User: The target is an ester cyclase from Deinococcus.

Target sequence: MDTRTTITDTALVDAFNRADWTAFVGTLTPDMTYEEPATGRAVQGAQAYARLCMGWREALPDVRGTVTRSLRQGDTLVQEVVWTGTHTGNLETPGGSIPPTGRRIEVMAVLWCDLEGDRIRFVRHHLDVMTMMTQIGVTSTPR

Starting binder: SKENEKKFKKMVKVFSKNPDDKEVKPHFDEFDDIVKFVKKNPKAKKELKKLLKKAEKSGKASPLAITYLKNLVEMVEKDDDN

Predicted structure:
Amino acid sequence: MDTRTTITDTALVDAFNRADWTAFVGTLTPDMTYEEPATGRAVQGAQAYARLCMGWREALPDVRGTVTRSLRQGDTLVQEVVWTGTHTGNLETPGGSIPPTGRRIEVMAVLWCDLEGDRIRFVRHHLDVMTMMTQIGVTSTPR
Amino acid sequence: SKENEKKFKKMVKVFSKNPDDKEVKPHFDEFDDIVKFVKKNPKAKKELKKLLKKAEKSGKASPLAITYLKNLVEMVEKDDDN
């Protein structure tokens, strides 16, 4: 491992874990975009993305991301993240609000990021939504 | 629009009083609308820049408020594609 690796590689997830929205927004260009393919959710702008993330923490106040792998090449940063937390608040999704279930989640995700200098201009979050829904008891039921 | 002007004026009133993070966060939802208004209004742009300078000089503004204002200035100064 090159000891000169910049500290910014995990800065987004670290700031999220601390609920440090100043640091979180500071890792992003103001005009960045966020995509969440599994839900179809898309967000334009760092402030809107931070607001979405505040919503995640309202639904799971103890949510934590653990970066398990990180690769950076040029202006591309890709991280595997394990999200853990307890569903104790309303979870807002494009499909509606899911009231608290009291159940714990542990799901894998990939954050695909494009950088502009030392700031993130684009995030594609490949979140394992099906596993998450199963864990909280909100699955595609057979009928 | 008149609704976006109201959002800008409300933000200026709150942010001129050294808001805490709880007071700043609701304005995150209105960021894009405020940018749209300020870009079209040179007086508002001057007022925004003055607000940022005042907040920075006060030493009392929360870092989140400063980051919000700096991002607004960056966006309103951003050139559209020509």

Expert: All structures and binding outcomes here are predictions, with no experimental measurements behind them.

User: The binder's Asp29 forms a salt bridge with target Arg51, while its Leu64 rests against target Trp21 and has a backbone hydrogen bond to Thr22. Does Asp29→Asn + Leu64→Ile improve recognition of the target?

Expert: No, predicted recognition worsens greatly, and no reliable binding arrangement emerges. Asparagine removes a charge and isoleucine moves a branch closer to the backbone; either could be responsible. The starting binder remains the parent, the design on which candidates are built.

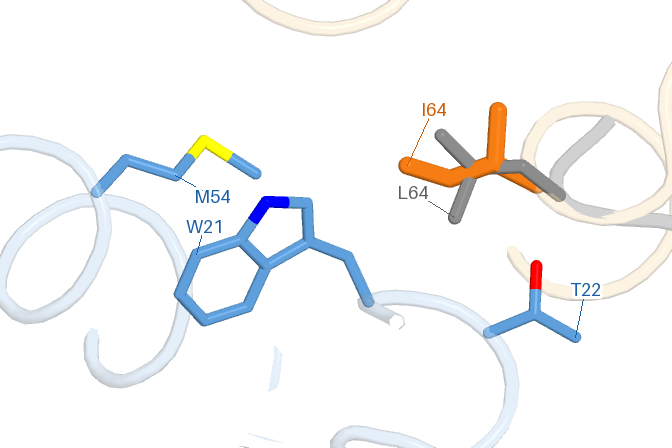
Leu64→Ile is shown with target Trp21, Thr22 and Met54, with the old side chain gray, the new one orange and target residues blue. These views use one predicted model apiece and draw its polar contacts as dashes; some don't hold up in repeat predictions, and the text doesn't count them.

User: Lys78, in a binder loop, pairs with target Asp31. Is complex formation favoured or disfavoured by Lys78→Ala?

Expert: Strongly disfavoured in the prediction, which leaves the binder's placement uncertain. Alanine has neither lysine's reach nor its positive charge, so this salt bridge probably helps anchor the complex.

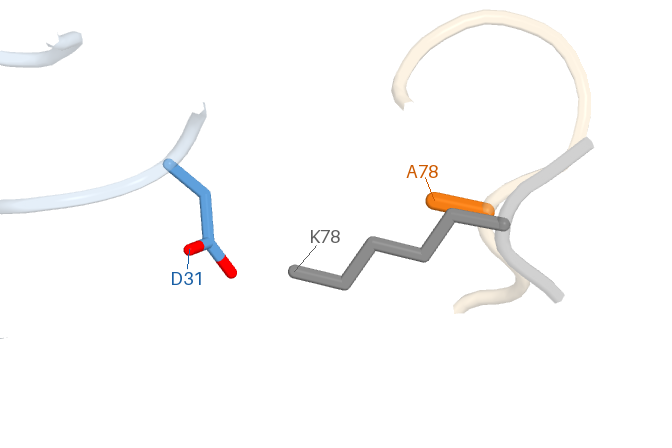
Lys78→Ala is shown beside target Asp31.

User: Pro63, in the binder's fourth helix, sits against target Thr22. Is Pro63→Thr deleterious to binding?

Expert: Yes, it is predicted to be deleterious. Threonine keeps that contact and adds a hydrogen bond to Thr22, but binder Phe28 loses touch with target Arg51. Proline's rigid ring may set a geometry worth more than the extra bond.

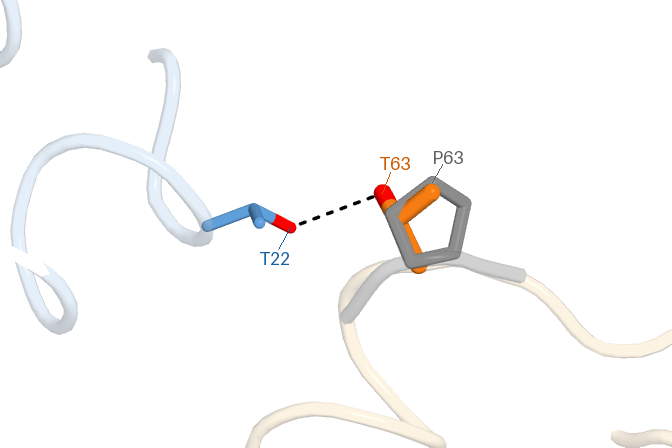
Pro63→Thr is shown beside target Thr22.

User: Binder Phe28 lies against target Gln47, Ala50, Arg51 and Met54, and binder Leu64 against target Trp21. Is the Phe28→Tyr + Leu64→Thr candidate going to bind worse?

Expert: Yes, far worse by prediction, with no dependable fit. Both substitutions put a hydroxyl into a nonpolar side chain's place, which can be costly without a hydrogen-bond partner. Their effects cannot be separated here.

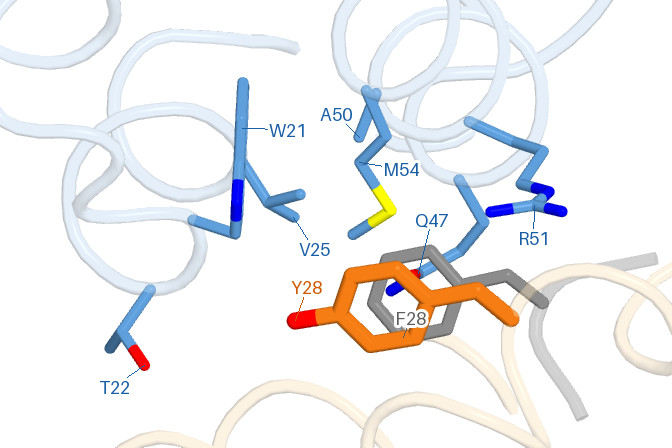
Phe28→Tyr is shown among target residues including Gln47, Ala50, Arg51 and Met54.

User: The binder's Phe31 and Leu64 touch target Gln47 and Trp21, respectively. Does Phe31→Trp + Leu64→Trp confer improved recognition?

Expert: No, computed recognition falls sharply, and the binder finds no clear seat. Tryptophan is larger than either original residue, so crowding at one or both sites is plausible.

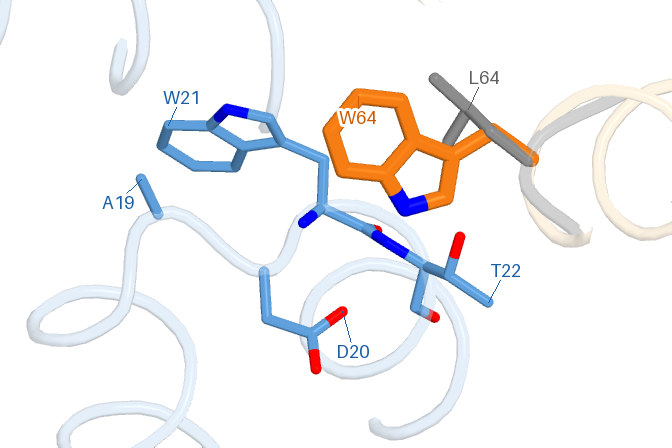
Leu64→Trp is overlaid on the parent's pose near target Ala19, Asp20, Trp21 and Thr22.

User: Both of those binder phenylalanines meet target Gln47, with Phe28 reaching along the same helix to Met54. Does Phe28→Leu + Phe31→Tyr favour or disfavour complex formation?

Expert: Formation is heavily disfavoured in the model, and the new contacts are uncertain. Leucine gives up a broad aromatic face, while tyrosine adds a polar tip. Either might spoil the fit against the target helix.

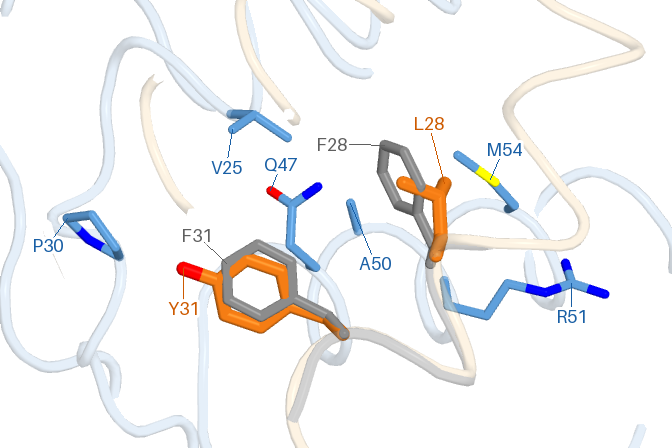
Phe28→Leu + Phe31→Tyr is overlaid on the parent's pose near target Val25, Pro30, Gln47, Ala50, Arg51 and Met54.

User: Binder Met75 leans on the target loop at Pro30 and Asp31. Is Met75→Gln deleterious?

Expert: Yes, severely so for predicted binding, with no well-defined complex. Glutamine is about as long as methionine but ends in a polar amide, which suggests that nonpolar character matters against this loop.

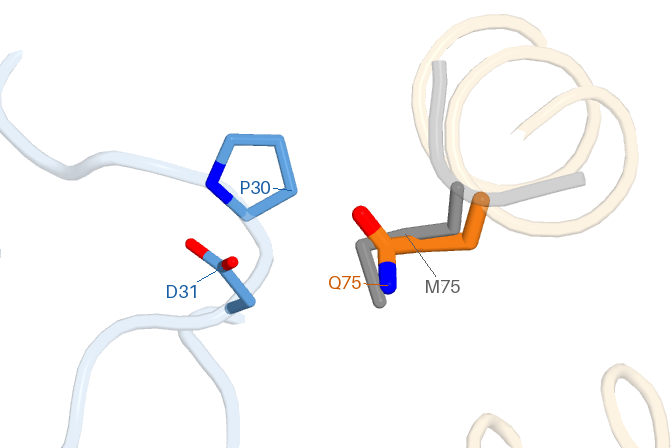
Met75→Gln is shown with target Pro30 and Asp31.

User: Returning to binder Pro63 and its contact with target Thr22, is Pro63→Leu going to bind worse?

Expert: Yes, it is expected to bind much worse. Leucine still touches Thr22, so the contacts do not explain the drop. As with threonine, losing proline's backbone constraint is a possible cause.

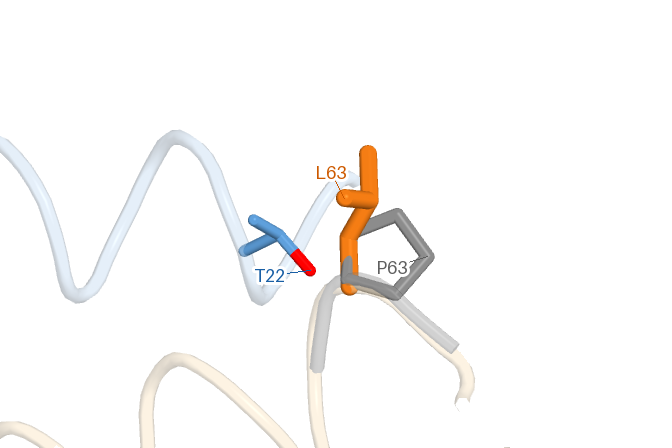
Pro63→Leu is shown next to target Thr22.

User: Does Met75→His, at the binder's contact with target Pro30 and Asp31, improve recognition?

Expert: No, modelled recognition is far poorer, and the binder cannot be placed reliably. A stiff, polar ring probably cannot follow the loop's surface as methionine does.

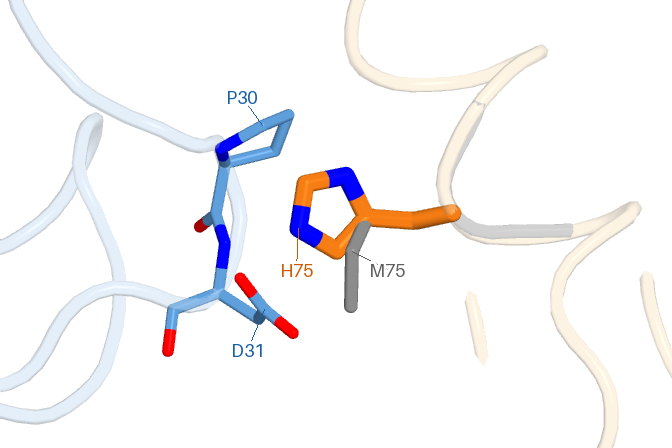
Met75→His is overlaid on the parent's pose beside target Pro30 and Asp31.

User: Binder Phe31 meets target Gln47, and binder Leu64 has its Trp21 contact and backbone hydrogen bond to Thr22 on the target. Is complex formation favoured or disfavoured by Phe31→Tyr + Leu64→Pro?

Expert: Greatly disfavoured, according to the prediction, with no settled orientation. Proline lacks a backbone amide hydrogen and could disturb the hydrogen bonding or the helix, though tyrosine may also contribute.

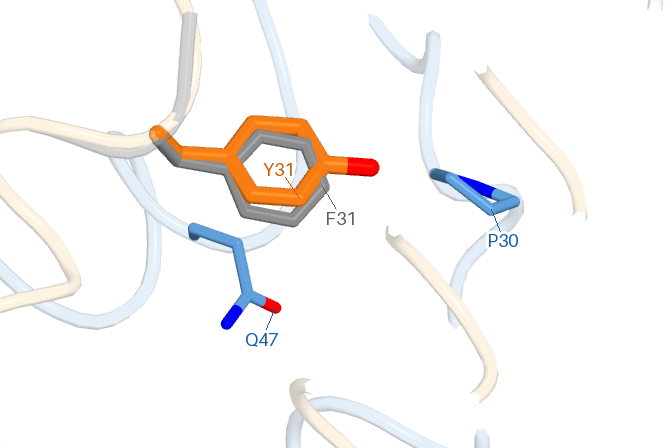
Phe31→Tyr is overlaid on the parent's pose near target Pro30 and Gln47.

User: Next to Phe31 and its contact with target Gln47, the binder's Asp32 only grazes target Gln44. Is Phe31→His + Asp32→Tyr deleterious?

Expert: Yes, it is computed to be highly deleterious, leaving no trustworthy interface. Histidine makes an existing contact more polar, while tyrosine adds bulk and removes a charge at the edge. Which matters more is unclear.

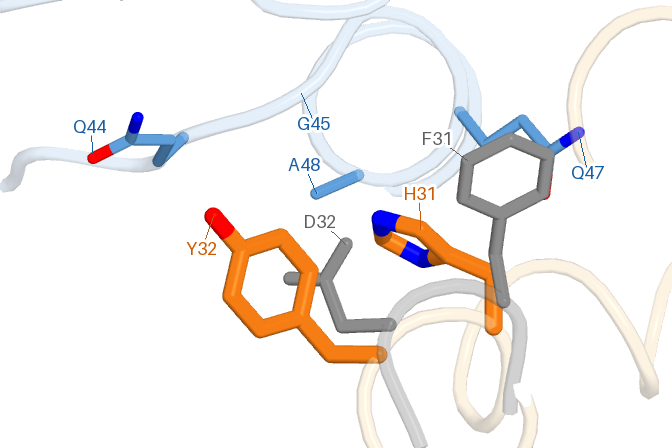
Phe31→His + Asp32→Tyr is shown with target Gln44, Gly45, Gln47 and Ala48.

User: Is the Met75→Phe candidate, again changing the side chain against target Pro30 and Asp31, going to bind worse?

Expert: Yes, predicted binding is far worse, with no convincing placement. Phenylalanine is nonpolar, so hydrophobicity alone seems insufficient. Together with glutamine and histidine, it points to a need for a slim, flexible and nonpolar side chain.

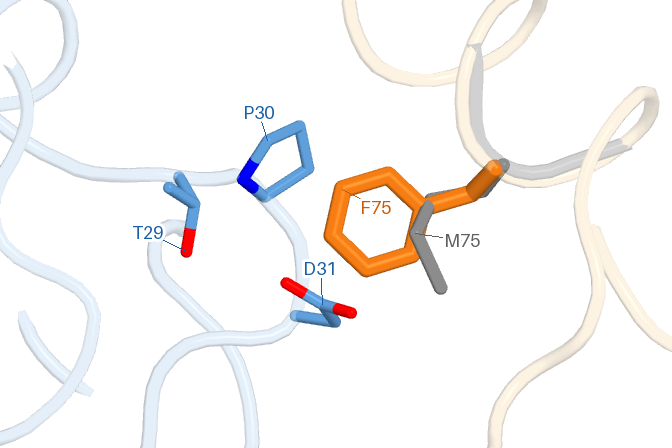
Met75→Phe is overlaid on the parent's pose beside target Thr29, Pro30 and Asp31.

User: Val38, in the binder's second helix, has no consistent target contact, while Asn71, in its fourth, touches target Pro30. Does Val38→Ala + Asn71→Asp confer improved recognition?

Expert: Yes, predicted recognition improves, and this candidate becomes the parent with both substitutions. Asp71 stays against Pro30 and gains a hydrogen bond to target Gln47. A carboxylate is a good acceptor for a glutamine amide, which may explain the gain, but an indirect effect of Ala38 cannot be excluded.

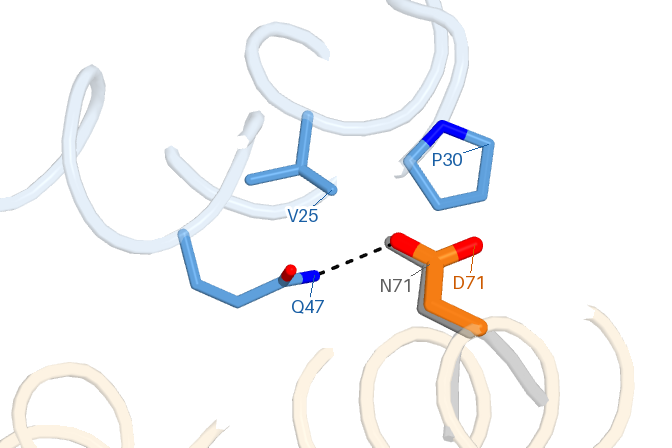
Asn71→Asp is shown with target Val25, Pro30 and Gln47.

User: The binder's own Asp20 lies in a loop without lasting contact with the target. Is complex formation favoured or disfavoured by Asp20→Thr?

Expert: Neither; predicted formation is essentially unaffected. Threonine makes no regular contact either, which probably explains the tolerance. The substitution is not carried forward.

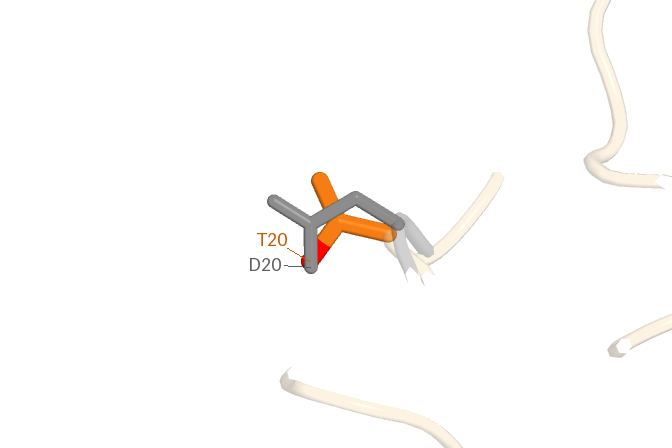
Asp20→Thr is shown with no target residue near enough to draw.

User: In this parent, Leu64 nestles against target Trp21 and Thr22 and keeps its backbone hydrogen bond to the latter. Is Leu64→Ile alone deleterious?

Expert: Yes, strongly deleterious in the model, with no reliable docking. The two residues are isomers, so shape is the likely issue: isoleucine branches nearer the backbone and suits helices less well. This could also account for the earlier Asp29→Asn + Leu64→Ile result, leaving the effect of Asp29→Asn unknown.

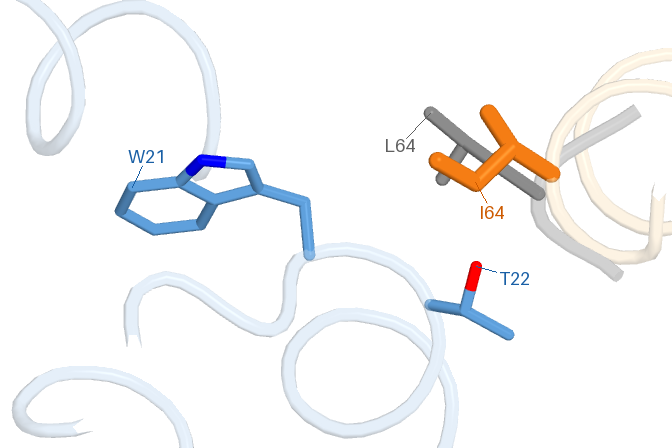
Leu64→Ile is shown against target Trp21 and Thr22.

User: At that same contact with target Trp21 and Thr22, is Leu64→Asp going to bind worse?

Expert: Yes, much worse by prediction, and the complex is poorly defined. Aspartate is short and charged, so it probably loses leucine's fit against the tryptophan while paying to shed water.

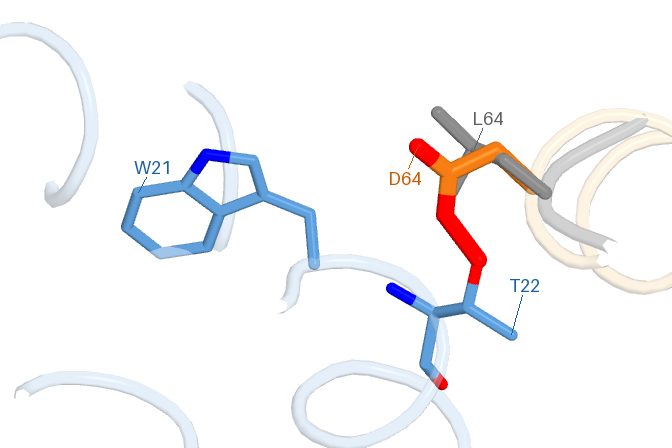
Leu64→Asp is shown against target Trp21 and Thr22.

User: Phe31→Thr + Leu64→Val changes the binder's contacts with target Gln47 and with target Trp21 and Thr22. Does it improve recognition?

Expert: No, computed recognition drops steeply, without a clear bound arrangement. Both replacements are smaller and branch close to the backbone. Valine may share isoleucine's difficulty at position 64, although losing the ring at 31 could matter too.

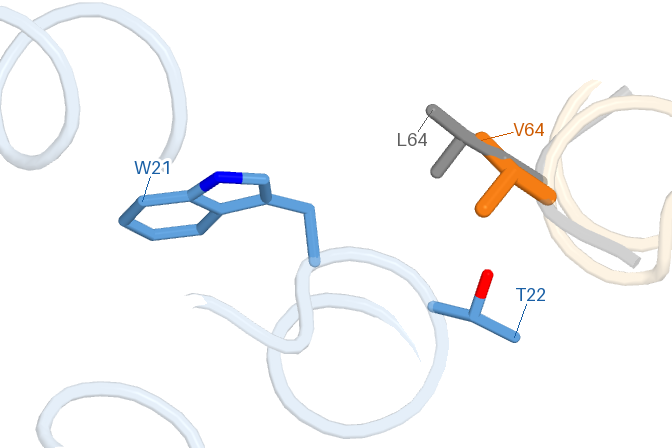
Leu64→Val is overlaid on the parent's pose near target Trp21 and Thr22.

User: Lys25, in the binder's second helix, touches target Met54. Is complex formation favoured or disfavoured by Lys25→Ile?

Expert: Favoured in the prediction, and this candidate becomes the parent. Ile25 keeps the Met54 contact and also meets target Arg51. A nonpolar side chain plausibly suits methionine and the hydrocarbon stretch of arginine, and removing lysine's charge may ease repulsion from Arg51.

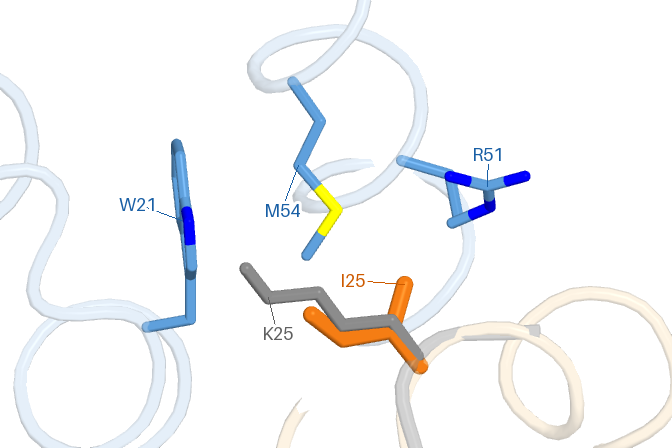
Lys25→Ile is shown with target Trp21, Arg51 and Met54.

User: Binder Ile25 now rests on target Arg51 and Met54, and binder Leu64 on target Trp21 and Thr22. Is Ile25→Gln + Leu64→Arg deleterious?

Expert: Yes, the predicted loss is large, and no credible placement remains. Two hydrophobic contacts are exchanged for a polar and a charged side chain, and either exchange could be costly. The parent is retained.

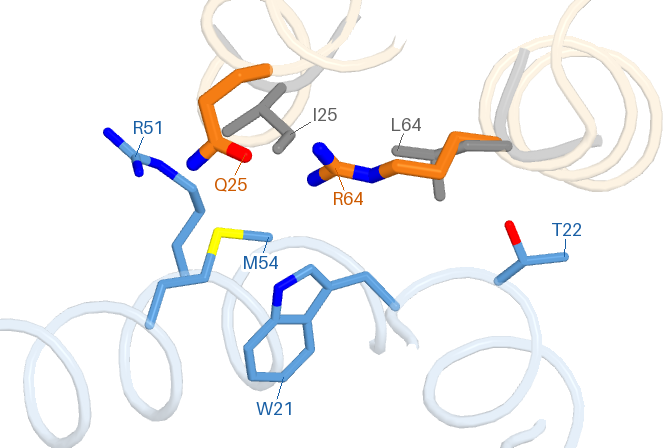
Ile25→Gln + Leu64→Arg is overlaid on the parent's pose near target Trp21, Thr22, Arg51 and Met54.

User: Which design comes out best overall?

Expert: The one carrying Lys25→Ile + Val38→Ala + Asn71→Asp. It is predicted to bind far better than the starting binder, and its interface is modelled with confidence.

Final binder: SKENEKKFKKMVKVFSKNPDDKEVIPHFDEFDDIVKFAKKNPKAKKELKKLLKKAEKSGKASPLAITYLKDLVEMVEKDDDN

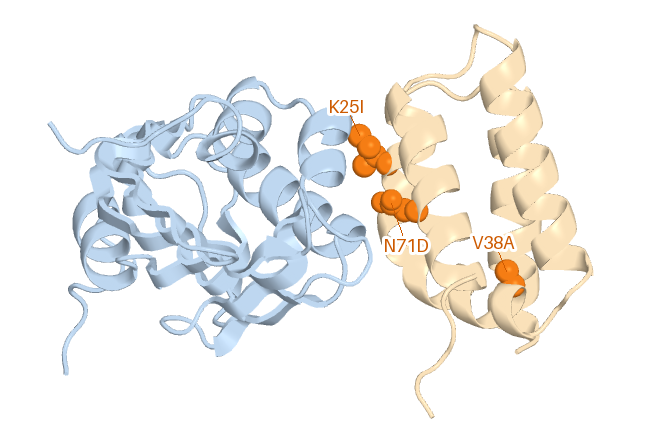
The whole final complex is shown with the target pale blue, the binder pale orange and the side chains of Ile25, Ala38 and Asp71 as orange spheres.

User: What does this target want from a binder?

Expert: The predictions favour two helices with closely fitting nonpolar side chains, flanked by salt bridges. On the binder's second helix, they favour hydrophobic Ile25 against target Arg51 and Met54. Aromatic Phe28 spans target Val25, Gln47, Ala50, Arg51 and Met54, Phe31 meets target Gln47, and acidic Asp29 pairs with target Arg51. Those three binder residues change only alongside others, so their individual importance is less certain.

On the fourth helix, the preferences are rigid Pro63 at target Thr22, leucine's particular shape at 64 against target Trp21 and Thr22, and flexible Met75 over target Pro30 and Asp31. Asp71, favoured together with Ala38, offers a hydrogen bond to target Gln47. Just beyond the helix, positive Lys78 complements target Asp31. The binder's Thr67, Tyr68 and Glu74 add untested contacts with target Val25, Gln47, and Pro30 plus Arg119, respectively.

The predictions argue against replacing Pro63, trimming Lys78 to alanine, putting charge or branching near the backbone at 64, or placing an amide or a ring at 75. At these contacts, even a chemically similar substitution can carry a large predicted cost.